Antibody Fv design against XamI restriction endonuclease

The antibody covers a surface of XamI restriction endonuclease, from Actinomycetes, made up of an arginine-bearing helix at the end of the sequence, a turn with neighboring aspartates, and a nearby loop. Every structure and outcome here comes from prediction, with nothing measured.

Target, possibly a single domain of the enzyme: MLGSRKADIVVGLWDDRVLAIECKVSNSKVNSVKRIKNDAAVKARSWIQEFGTQLIVPAAVISGVFHPPNLLSAQADGLTIWWAHDLDQMVDWIRRTGG

Starting antibody: VH: EVQLVQSGAEVKKPGSSVKVSCKASGYTSTYSLINWVRQAPGQGLEWMGEIRTNNGRTFYAQKFQGRVTITADKSTSTAYMELSSLRSEDTAVYYCARRDLTPYDPSPKYYWGQGTTVTVSS VL: DIQMTQSPSSLSASVGDRVTITCRISENVEDGLAWYQQKPGKAPKLLIYAADFLQDGVPSRFSGSGSGTDFTLTISSLQPEDFATYYCQHKYKHIRTFGQGTKLEIK

Modelled complex:
């Protein structure tokens, strides 16, 4: 458990923040609303309210079919998003926090 | 635009202490990583230590362990570096460098103070 | 004790030249290396962080490479404003250390 909610993966960052990662798979544009907007983005808002952005970075690793406006909306809620087939971008992001 | 203003130049005697301040103004994040770096005349850069304002953790170079104390006051957006038991070789320009953290962009945004000259002479 | 050797200590070059500066570290620091530029009387300026990431606002003629123990800063076509002193800085277990510097002078 991370605060009042569970994260799939928890990573300590070089800057002492915590990266809280949700792994989501969707097989349709409709399902992407449930996976991202109604699940991961809700967790992101809750963690930011509970811990603040100085302590936590909410994120999702996604695979399958997602509707781009739903991804953009989730990012506006404070969710950082990476595609499962391109996790090198996540590794690079984590490396940059050590800079 | 974030601006860092350091306290003015100081002349100190050996054995005394100096405390240099570094105040941030303009837009800043809720917490920062604040580093102190010095440079003796004609010499290279020397990292002294860092404070993380989210949790108060400090890290000091081994050379300065026991003599340096770095603190921060979040309410005034001001960091301090205090160096005790001063010697002539502590004569240098002291810089603060502030890295502000953002939730979506991991790239460091570094801001540097103008430097504070500390002269230690008998 | 981590040893750090920055080479060369000084370098003369002309506008348009390709310049390479190296930093060798006795311990594996992974990508924990940055490059700084400093002009006389000024605070240092971060150029490259985490070995190969270009800092925002730094010209693309600057690049960093390497990992582990051997790192390189390259300036692909030297400009008049690039004459300065360059420092590598490694980070290991949250402790940072600067190299001794490389003074880049006009030929």
């Amino acid at each position: 458990m991370l605060g009042s909610r569970k994260a799939d993966i928890v990573v300590g960052l070089w800057d002492d923040r915590v990266l809280a990662i949700e792994c989501k798979v969707s097989n349709s544009k409709v399902n992407s609303v449930k996976r991202i907007k109604n699940d991961a983005a809700v967790k992101a808002r809750s963690w930011i309210q509970e811990f603040g952005t100085q302590l936590i970075v909410p994120a999702a690793v996604i695979s399958g079919v997602f509707h781009p406006p739903n991804l953009l909306s989730a990012q506006a809620d404070g969710l950082t998003i990476w595609w499962a087939h391109d996790l090198d971008q996540m590794v690079d992001w984590i490396r940059r926090t050590g800079g | 635009e974030v601006q860092l203003v350091q306290s003015g130049a100081e002349v100190k005697k050996p054995g005394s202490s100096v405390k240099v301040s570094c105040k941030a103004s303009g837009y800043t994040s809720t917490y920062s990583l604040i580093n102190w770096v010095r440079q003796a005349p004609g010499q290279g850069l020397e990292w002294m230590g860092e404070i993380r304002t989210n949790n108060g953790r400090t890290f000091y170079a081994q050379k300065f362990q026991g003599r340096v104390t770095i603190t921060a006051d979040k309410s005034t957006s001001t960091a301090y570096m205090e160096l005790s038991s001063l010697r002539s070789e502590d004569t240098a320009v002291y810089y603060c460098a502030r890295r502000d953290l953002t939730p979506y962009d991991p790239s460091p945004k570094y801001y540097w103070g103008q430097g504070t000259t500390v002269t230690v002479s008998s | 004790d981590i040893q750090m050797t920055q080479s060369p200590s000084s370098l003369s070059a002309s506008v348009g030249d390709r310049v390479t500066i190296t930093c060798r570290i006795s311990e594996n620091v992974e990508d924990g290396l940055a490059w700084y530029q400093q002009k006389p009387g000024k605070a240092p300026k971060l150029l490259i962080y985490a070995a190969d990431f270009l800092q925002d606002g730094v010209p693309s003629r600057f690049s960093g490479s390497g990992s582990g123990t051997d790192f390189t800063l390259t300036i692909s076509s030297l400009q008049p404003e690039d004459f300065a002193t360059y420092y590598c800085q490694h980070k290991y277990k949250h402790i940072r250390t600067f190299g001794q510097g490389t003074k880049l002078e006009i030929k």

Numbering runs sequentially along each chain, not by an antibody scheme. Each trial modifies the best design so far, called the parent, and is compared with it.

1. Heavy-chain R52Q + light-chain A50Y is computed to be strongly unfavorable. In the parent, heavy-chain Arg52 in CDR-H2 forms a salt bridge with target Asp16 and a hydrogen bond to the target Trp14 backbone. Light-chain Ala50 in CDR-L2 bonds through its backbone to target Arg95. The variant cannot be placed reliably on the target, so its contacts are unknown. Lost charge, crowding by the tyrosine, or both may be responsible.

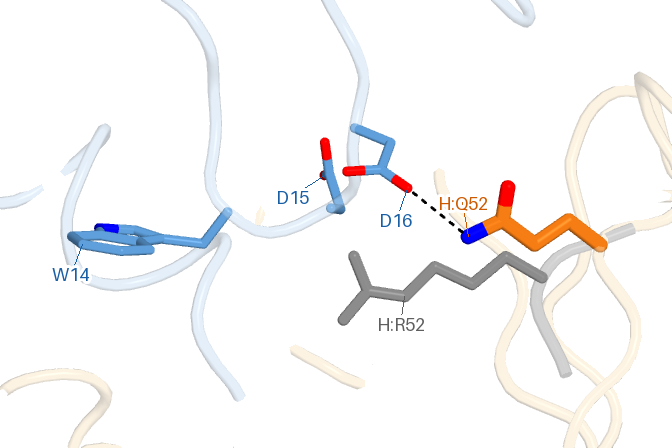
Heavy-chain R52Q beside target Trp14, Asp15 and Asp16, with the old side chain gray, the new one orange and target residues blue. Throughout, dashed lines are the polar contacts of just the one model drawn; only those that persist from model to model count as bonds in the text.

2. With heavy-chain L101I, the modelled interface improves greatly. The leucine in CDR-H3 rests against target Asp15, while isoleucine reaches both Asp15 and Arg17. Heavy-chain Tyr31 and Asn54 also gain contact with target Asp15 and Leu55, respectively. Isoleucine is the same size as leucine but branches nearer the backbone, which suggests a gain from shape. This design becomes the parent.

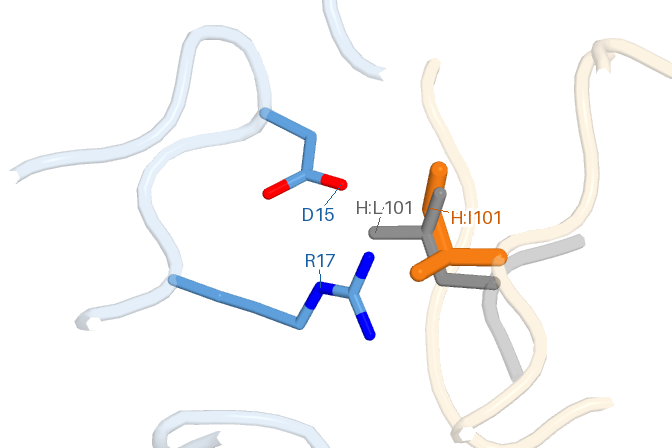
Heavy-chain L101I with target Asp15 and Arg17.

3. The predicted effect of heavy-chain N55T + light-chain K91R is positive. The threonine in CDR-H2 keeps the asparagine's hydrogen bond to target Asp16 and adds packing there. The arginine in CDR-L3 retains the lysine's packing and hydrogen bond at target Gly98, and also meets target Trp14, plausibly because its broad, flat end suits an aromatic neighbor. Among other shifts, target Asp15 exchanges heavy-chain Tyr31 for heavy-chain Leu33 and Asn54 as partners, and light-chain Arg96 gains a bond to the target Gly98 backbone. Neither replacement can be credited alone, and both carry forward.

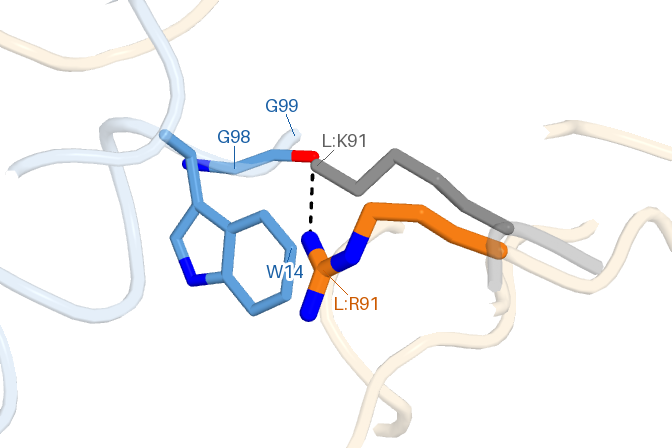
Light-chain K91R with target Trp14, Gly98 and Gly99.

4. Light-chain R91W is predicted to destabilize the complex severely. Tryptophan lies against target Gly98 and Gly99 but gives up the arginine's hydrogen bond to Gly98 and its contact with target Trp14. Heavy-chain packing around target Asp15 and Asp16 also thins. A bulky ring apparently cannot stand in for a long, flexible hydrogen-bond donor here.

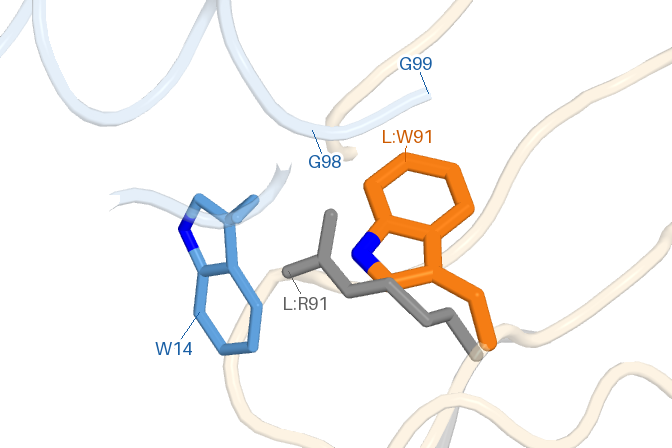
Light-chain R91W near target Trp14, Gly98 and Gly99.

5. With heavy-chain R52Q + R57T, the modelled interface deteriorates sharply. Both parent arginines form salt bridges with target Asp16. Glutamine still touches Asp16 but loses the bond to the target Trp14 backbone, and threonine makes no lasting contact. Stripping positive charge from around the aspartate is the likely cause, though each replacement's share is unknown.

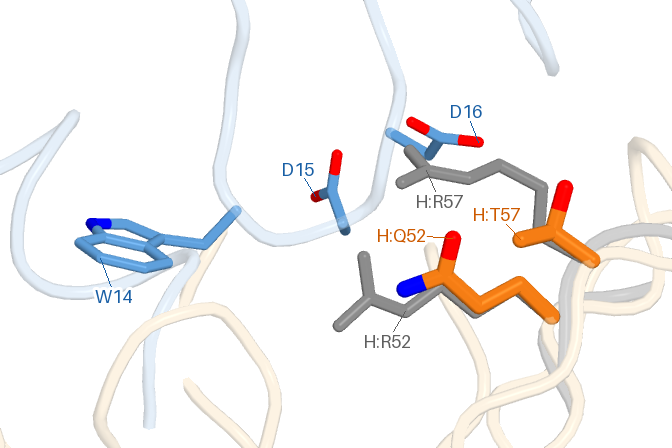
Heavy-chain R52Q + R57T with target Trp14, Asp15 and Asp16.

6. Heavy-chain R99E + light-chain R91T has a strongly negative predicted effect. In the parent, heavy-chain Arg99 in CDR-H3 bonds to the backbone of target Arg96 and Thr97, and light-chain Arg91 to that of target Gly98. No dependable arrangement emerges for the variant. Glutamate would probably repel the carbonyl oxygens exposed at this helix end, and threonine may be too short to reach them.

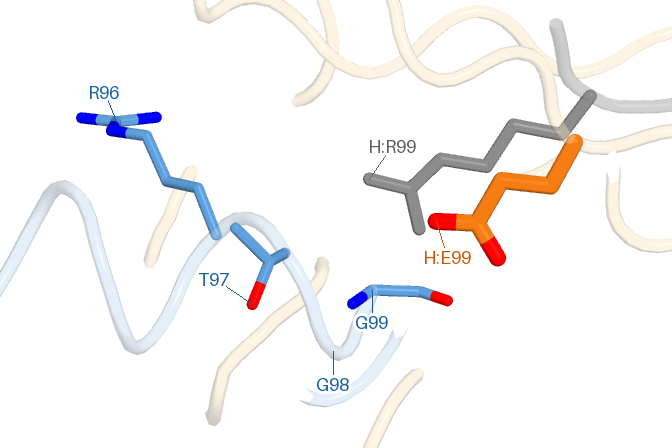
Heavy-chain R99E, laid onto the parent's pose, with target Arg96, Thr97, Gly98 and Gly99.

7. Light-chain F53E is computed to be highly unfavorable. The phenylalanine in CDR-L2 lies across target Asp92, Arg95 and Arg96. Glutamate gains a salt bridge with target Arg96, but gives up that packing and brings a negative charge close to target Asp92. The new ion pair seems too little to offset these costs.

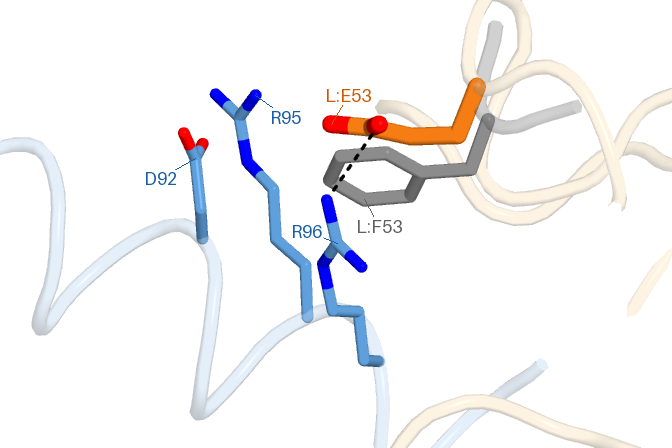
Light-chain F53E with target Asp92, Arg95 and Arg96.

8. The predicted effect of heavy-chain S107Y is neutral. The serine in CDR-H3 only grazes target Arg96, whereas tyrosine settles against it. Meanwhile, heavy-chain Arg99 loses its bond to target Arg96 and its packing with target Thr97, and heavy-chain Thr102 loses its bond to target Arg17. Gains and losses may cancel, and the parent stays.

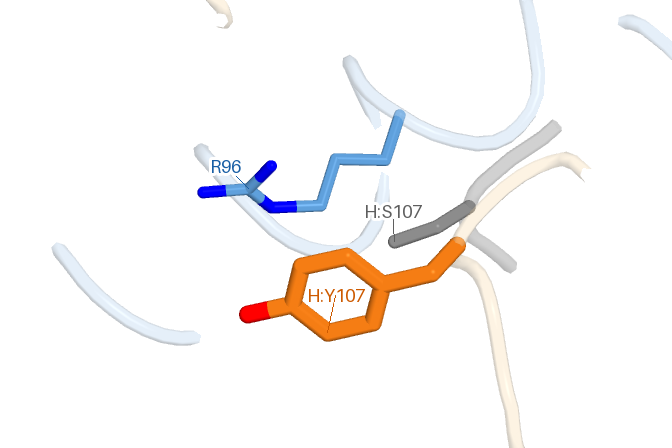
Heavy-chain S107Y beside target Arg96.

9. Light-chain D52E leaves the modelled interface essentially unchanged. Either acid at this CDR-L2 position forms a salt bridge with target Arg95, so the extra length appears to be tolerated without adding anything. The parent keeps aspartate.

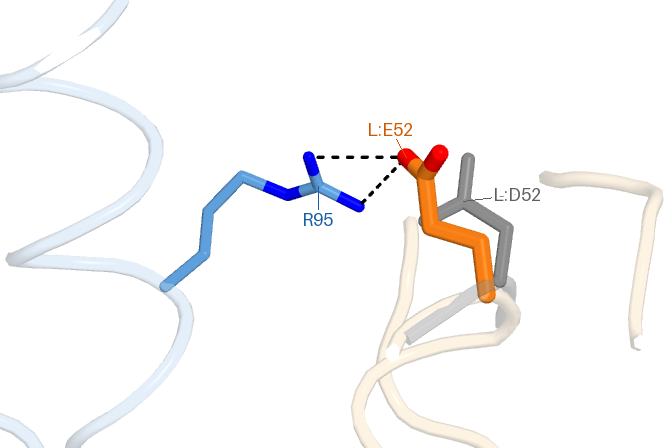
Light-chain D52E beside target Arg95.

10. Light-chain F53Y + R91K is predicted to destabilize the complex greatly. Tyrosine preserves the ring's packing and adds hydrogen bonds to target Asp92 and Arg95. Lysine keeps the bond to the target Gly98 backbone but not the packing against target Trp14 and Gly98. Light-chain His94 also leaves target Trp14, and light-chain Arg96 loses its bond to target Gly98. These losses may contribute, but earlier parents carry this lysine, and the contacts do not fully explain so large a drop.

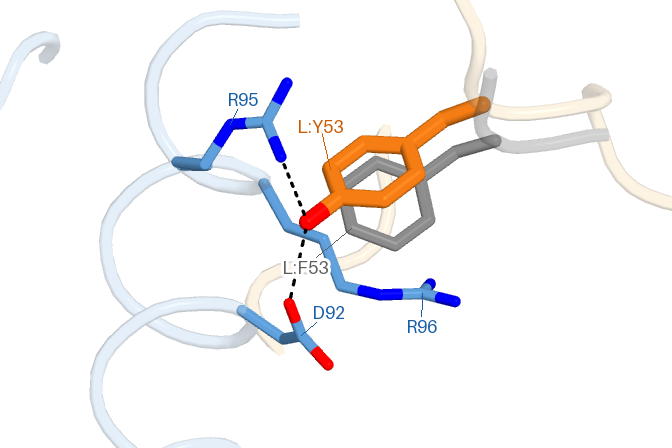
Light-chain F53Y with target Asp92, Arg95 and Arg96.

11. Heavy-chain R52H + T102W is computed to be about neutral. Histidine stays against target Asp16, with a hydrogen bond in place of the salt bridge, and drops the bond to target Trp14. The tryptophan in CDR-H3 only brushes target Arg17, while heavy-chain Pro103 takes over the threonine's backbone bond to it. Heavy-chain position 52 may manage without a salt bridge while Arg57 supplies one, although the paired replacements could mask each other. Neither is kept.

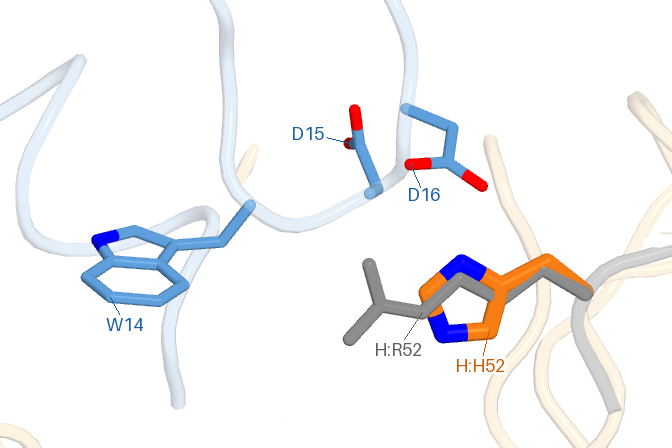
Heavy-chain R52H with target Trp14, Asp15 and Asp16.

12. With light-chain R96Y, the modelled interface deteriorates severely. This CDR-L3 arginine donates hydrogen bonds to the backbone of target Gly98 and Gly99, whereas tyrosine finds no consistent partner. Some contacts with target Trp14, Arg17 and Arg95 also disappear. As in trial 4, the end of the target chain seems to prefer a flexible, positive donor to a ring.

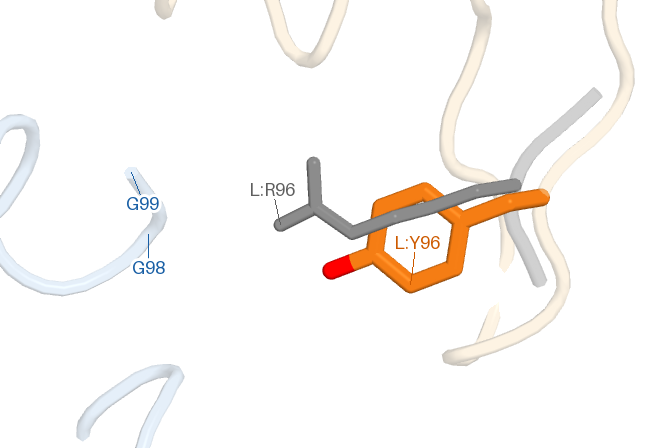
Light-chain R96Y with target Gly98 and Gly99.

13. Heavy-chain S107A + light-chain Y49T is computed to be unfavorable. Alanine, like serine, hardly meets target Arg96. The framework tyrosine both lies against that arginine and hydrogen-bonds to it, while threonine keeps only the contact with target Gly99. Heavy-chain Arg99 and Tyr110 also lose bonds to the target backbone. The contacts point toward the missing tyrosine, though that replacement is not tested alone.

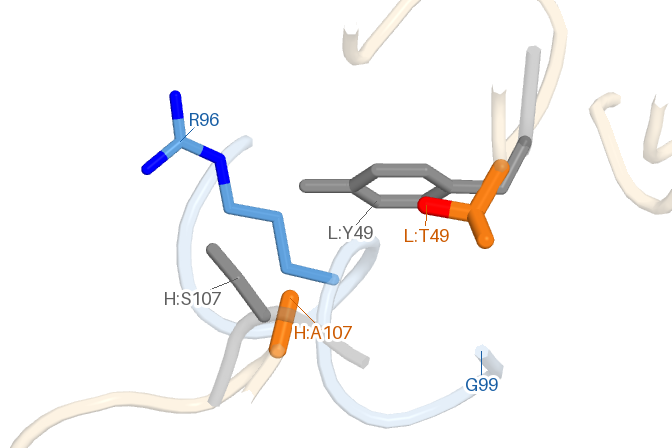
Light-chain Y49T + heavy-chain S107A with target Arg96 and Gly99.

14. For heavy-chain Y31Q + light-chain R91I, the predicted effect is strongly negative. The glutamine in CDR-H1 keeps the tyrosine's packing against target Gln54 and adds a hydrogen bond through its own backbone. Isoleucine holds none of the arginine's contacts with target Trp14 and Gly98, and light-chain Arg96 loses its bond to target Gly98. The short, nonpolar isoleucine is the likelier cause, but the glutamine may contribute.

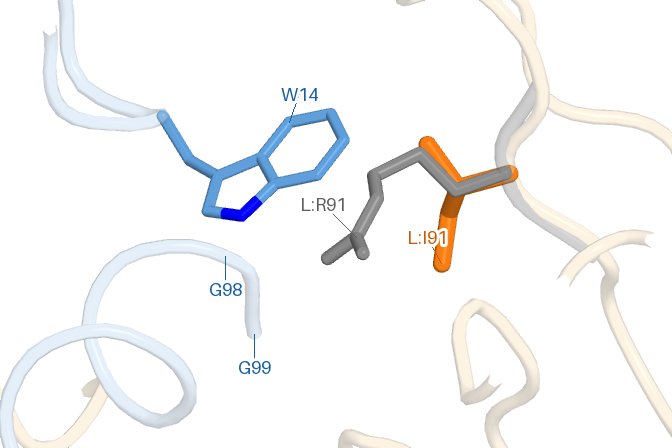
Light-chain R91I with target Trp14, Gly98 and Gly99.

15. Heavy-chain T55N + Y110D is predicted to destabilize the complex. Restoring asparagine keeps the hydrogen bond to target Asp16 but removes the threonine's packing. The aspartate in CDR-H3 loses the tyrosine's bond to the target Gly99 backbone, presumably because it is shorter and has no donor group. Heavy-chain Arg99 also loses its bond to target Arg96. Either replacement could account for the decline, and the parent stays.

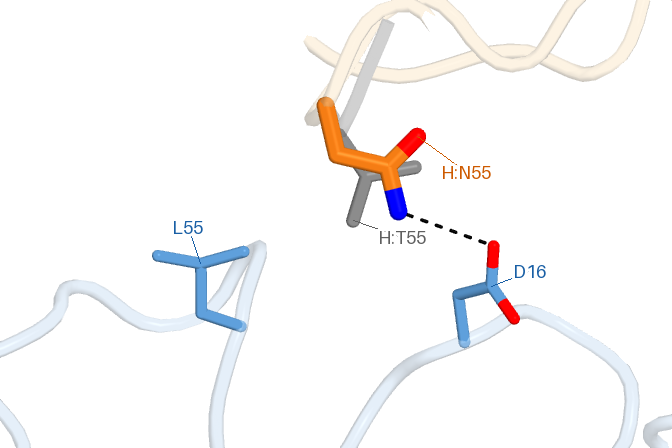
Heavy-chain T55N with target Asp16 and Leu55.

The best design comes from trial 3 and carries heavy-chain N55T + L101I and light-chain K91R. Its interface is modelled with confidence and is computed to be far more favorable than that of the start.

Final antibody: VH: EVQLVQSGAEVKKPGSSVKVSCKASGYTSTYSLINWVRQAPGQGLEWMGEIRTNTGRTFYAQKFQGRVTITADKSTSTAYMELSSLRSEDTAVYYCARRDITPYDPSPKYYWGQGTTVTVSS VL: DIQMTQSPSSLSASVGDRVTITCRISENVEDGLAWYQQKPGKAPKLLIYAADFLQDGVPSRFSGSGSGTDFTLTISSLQPEDFATYYCQHRYKHIRTFGQGTKLEIK

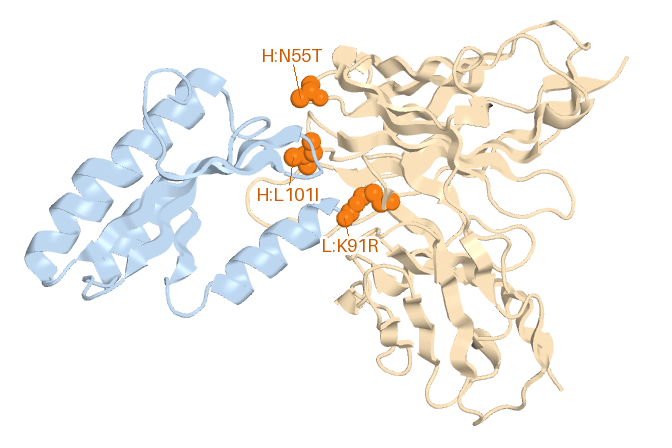
The whole final complex, with the target pale blue, the antibody pale orange and the side chains that differ from the start as orange spheres.

The predictions favor long hydrogen-bond donors around the target backbone from Arg96 to Gly99. The clearest cases are the arginines at light-chain positions 91 and 96, while support for heavy-chain Arg99 and Tyr110 comes only from paired replacements. Along the side of the target helix, the favored design sets aromatic rings at light-chain positions 49 and 53, and either acid serves at light-chain position 52, opposite target Arg95.

At target Asp16, the predictions favor a positive, hydrogen-bonding cluster, here heavy-chain Arg52, Thr55 and Arg57. Beside target Arg17, they prefer isoleucine to leucine at heavy-chain position 101. They disfavor removing both arginines from around target Asp16, placing an acid near target Asp92, and exchanging the donors at the helix end for bulky rings or short side chains. An added contact is not enough for a predicted gain when existing contacts are lost along with it.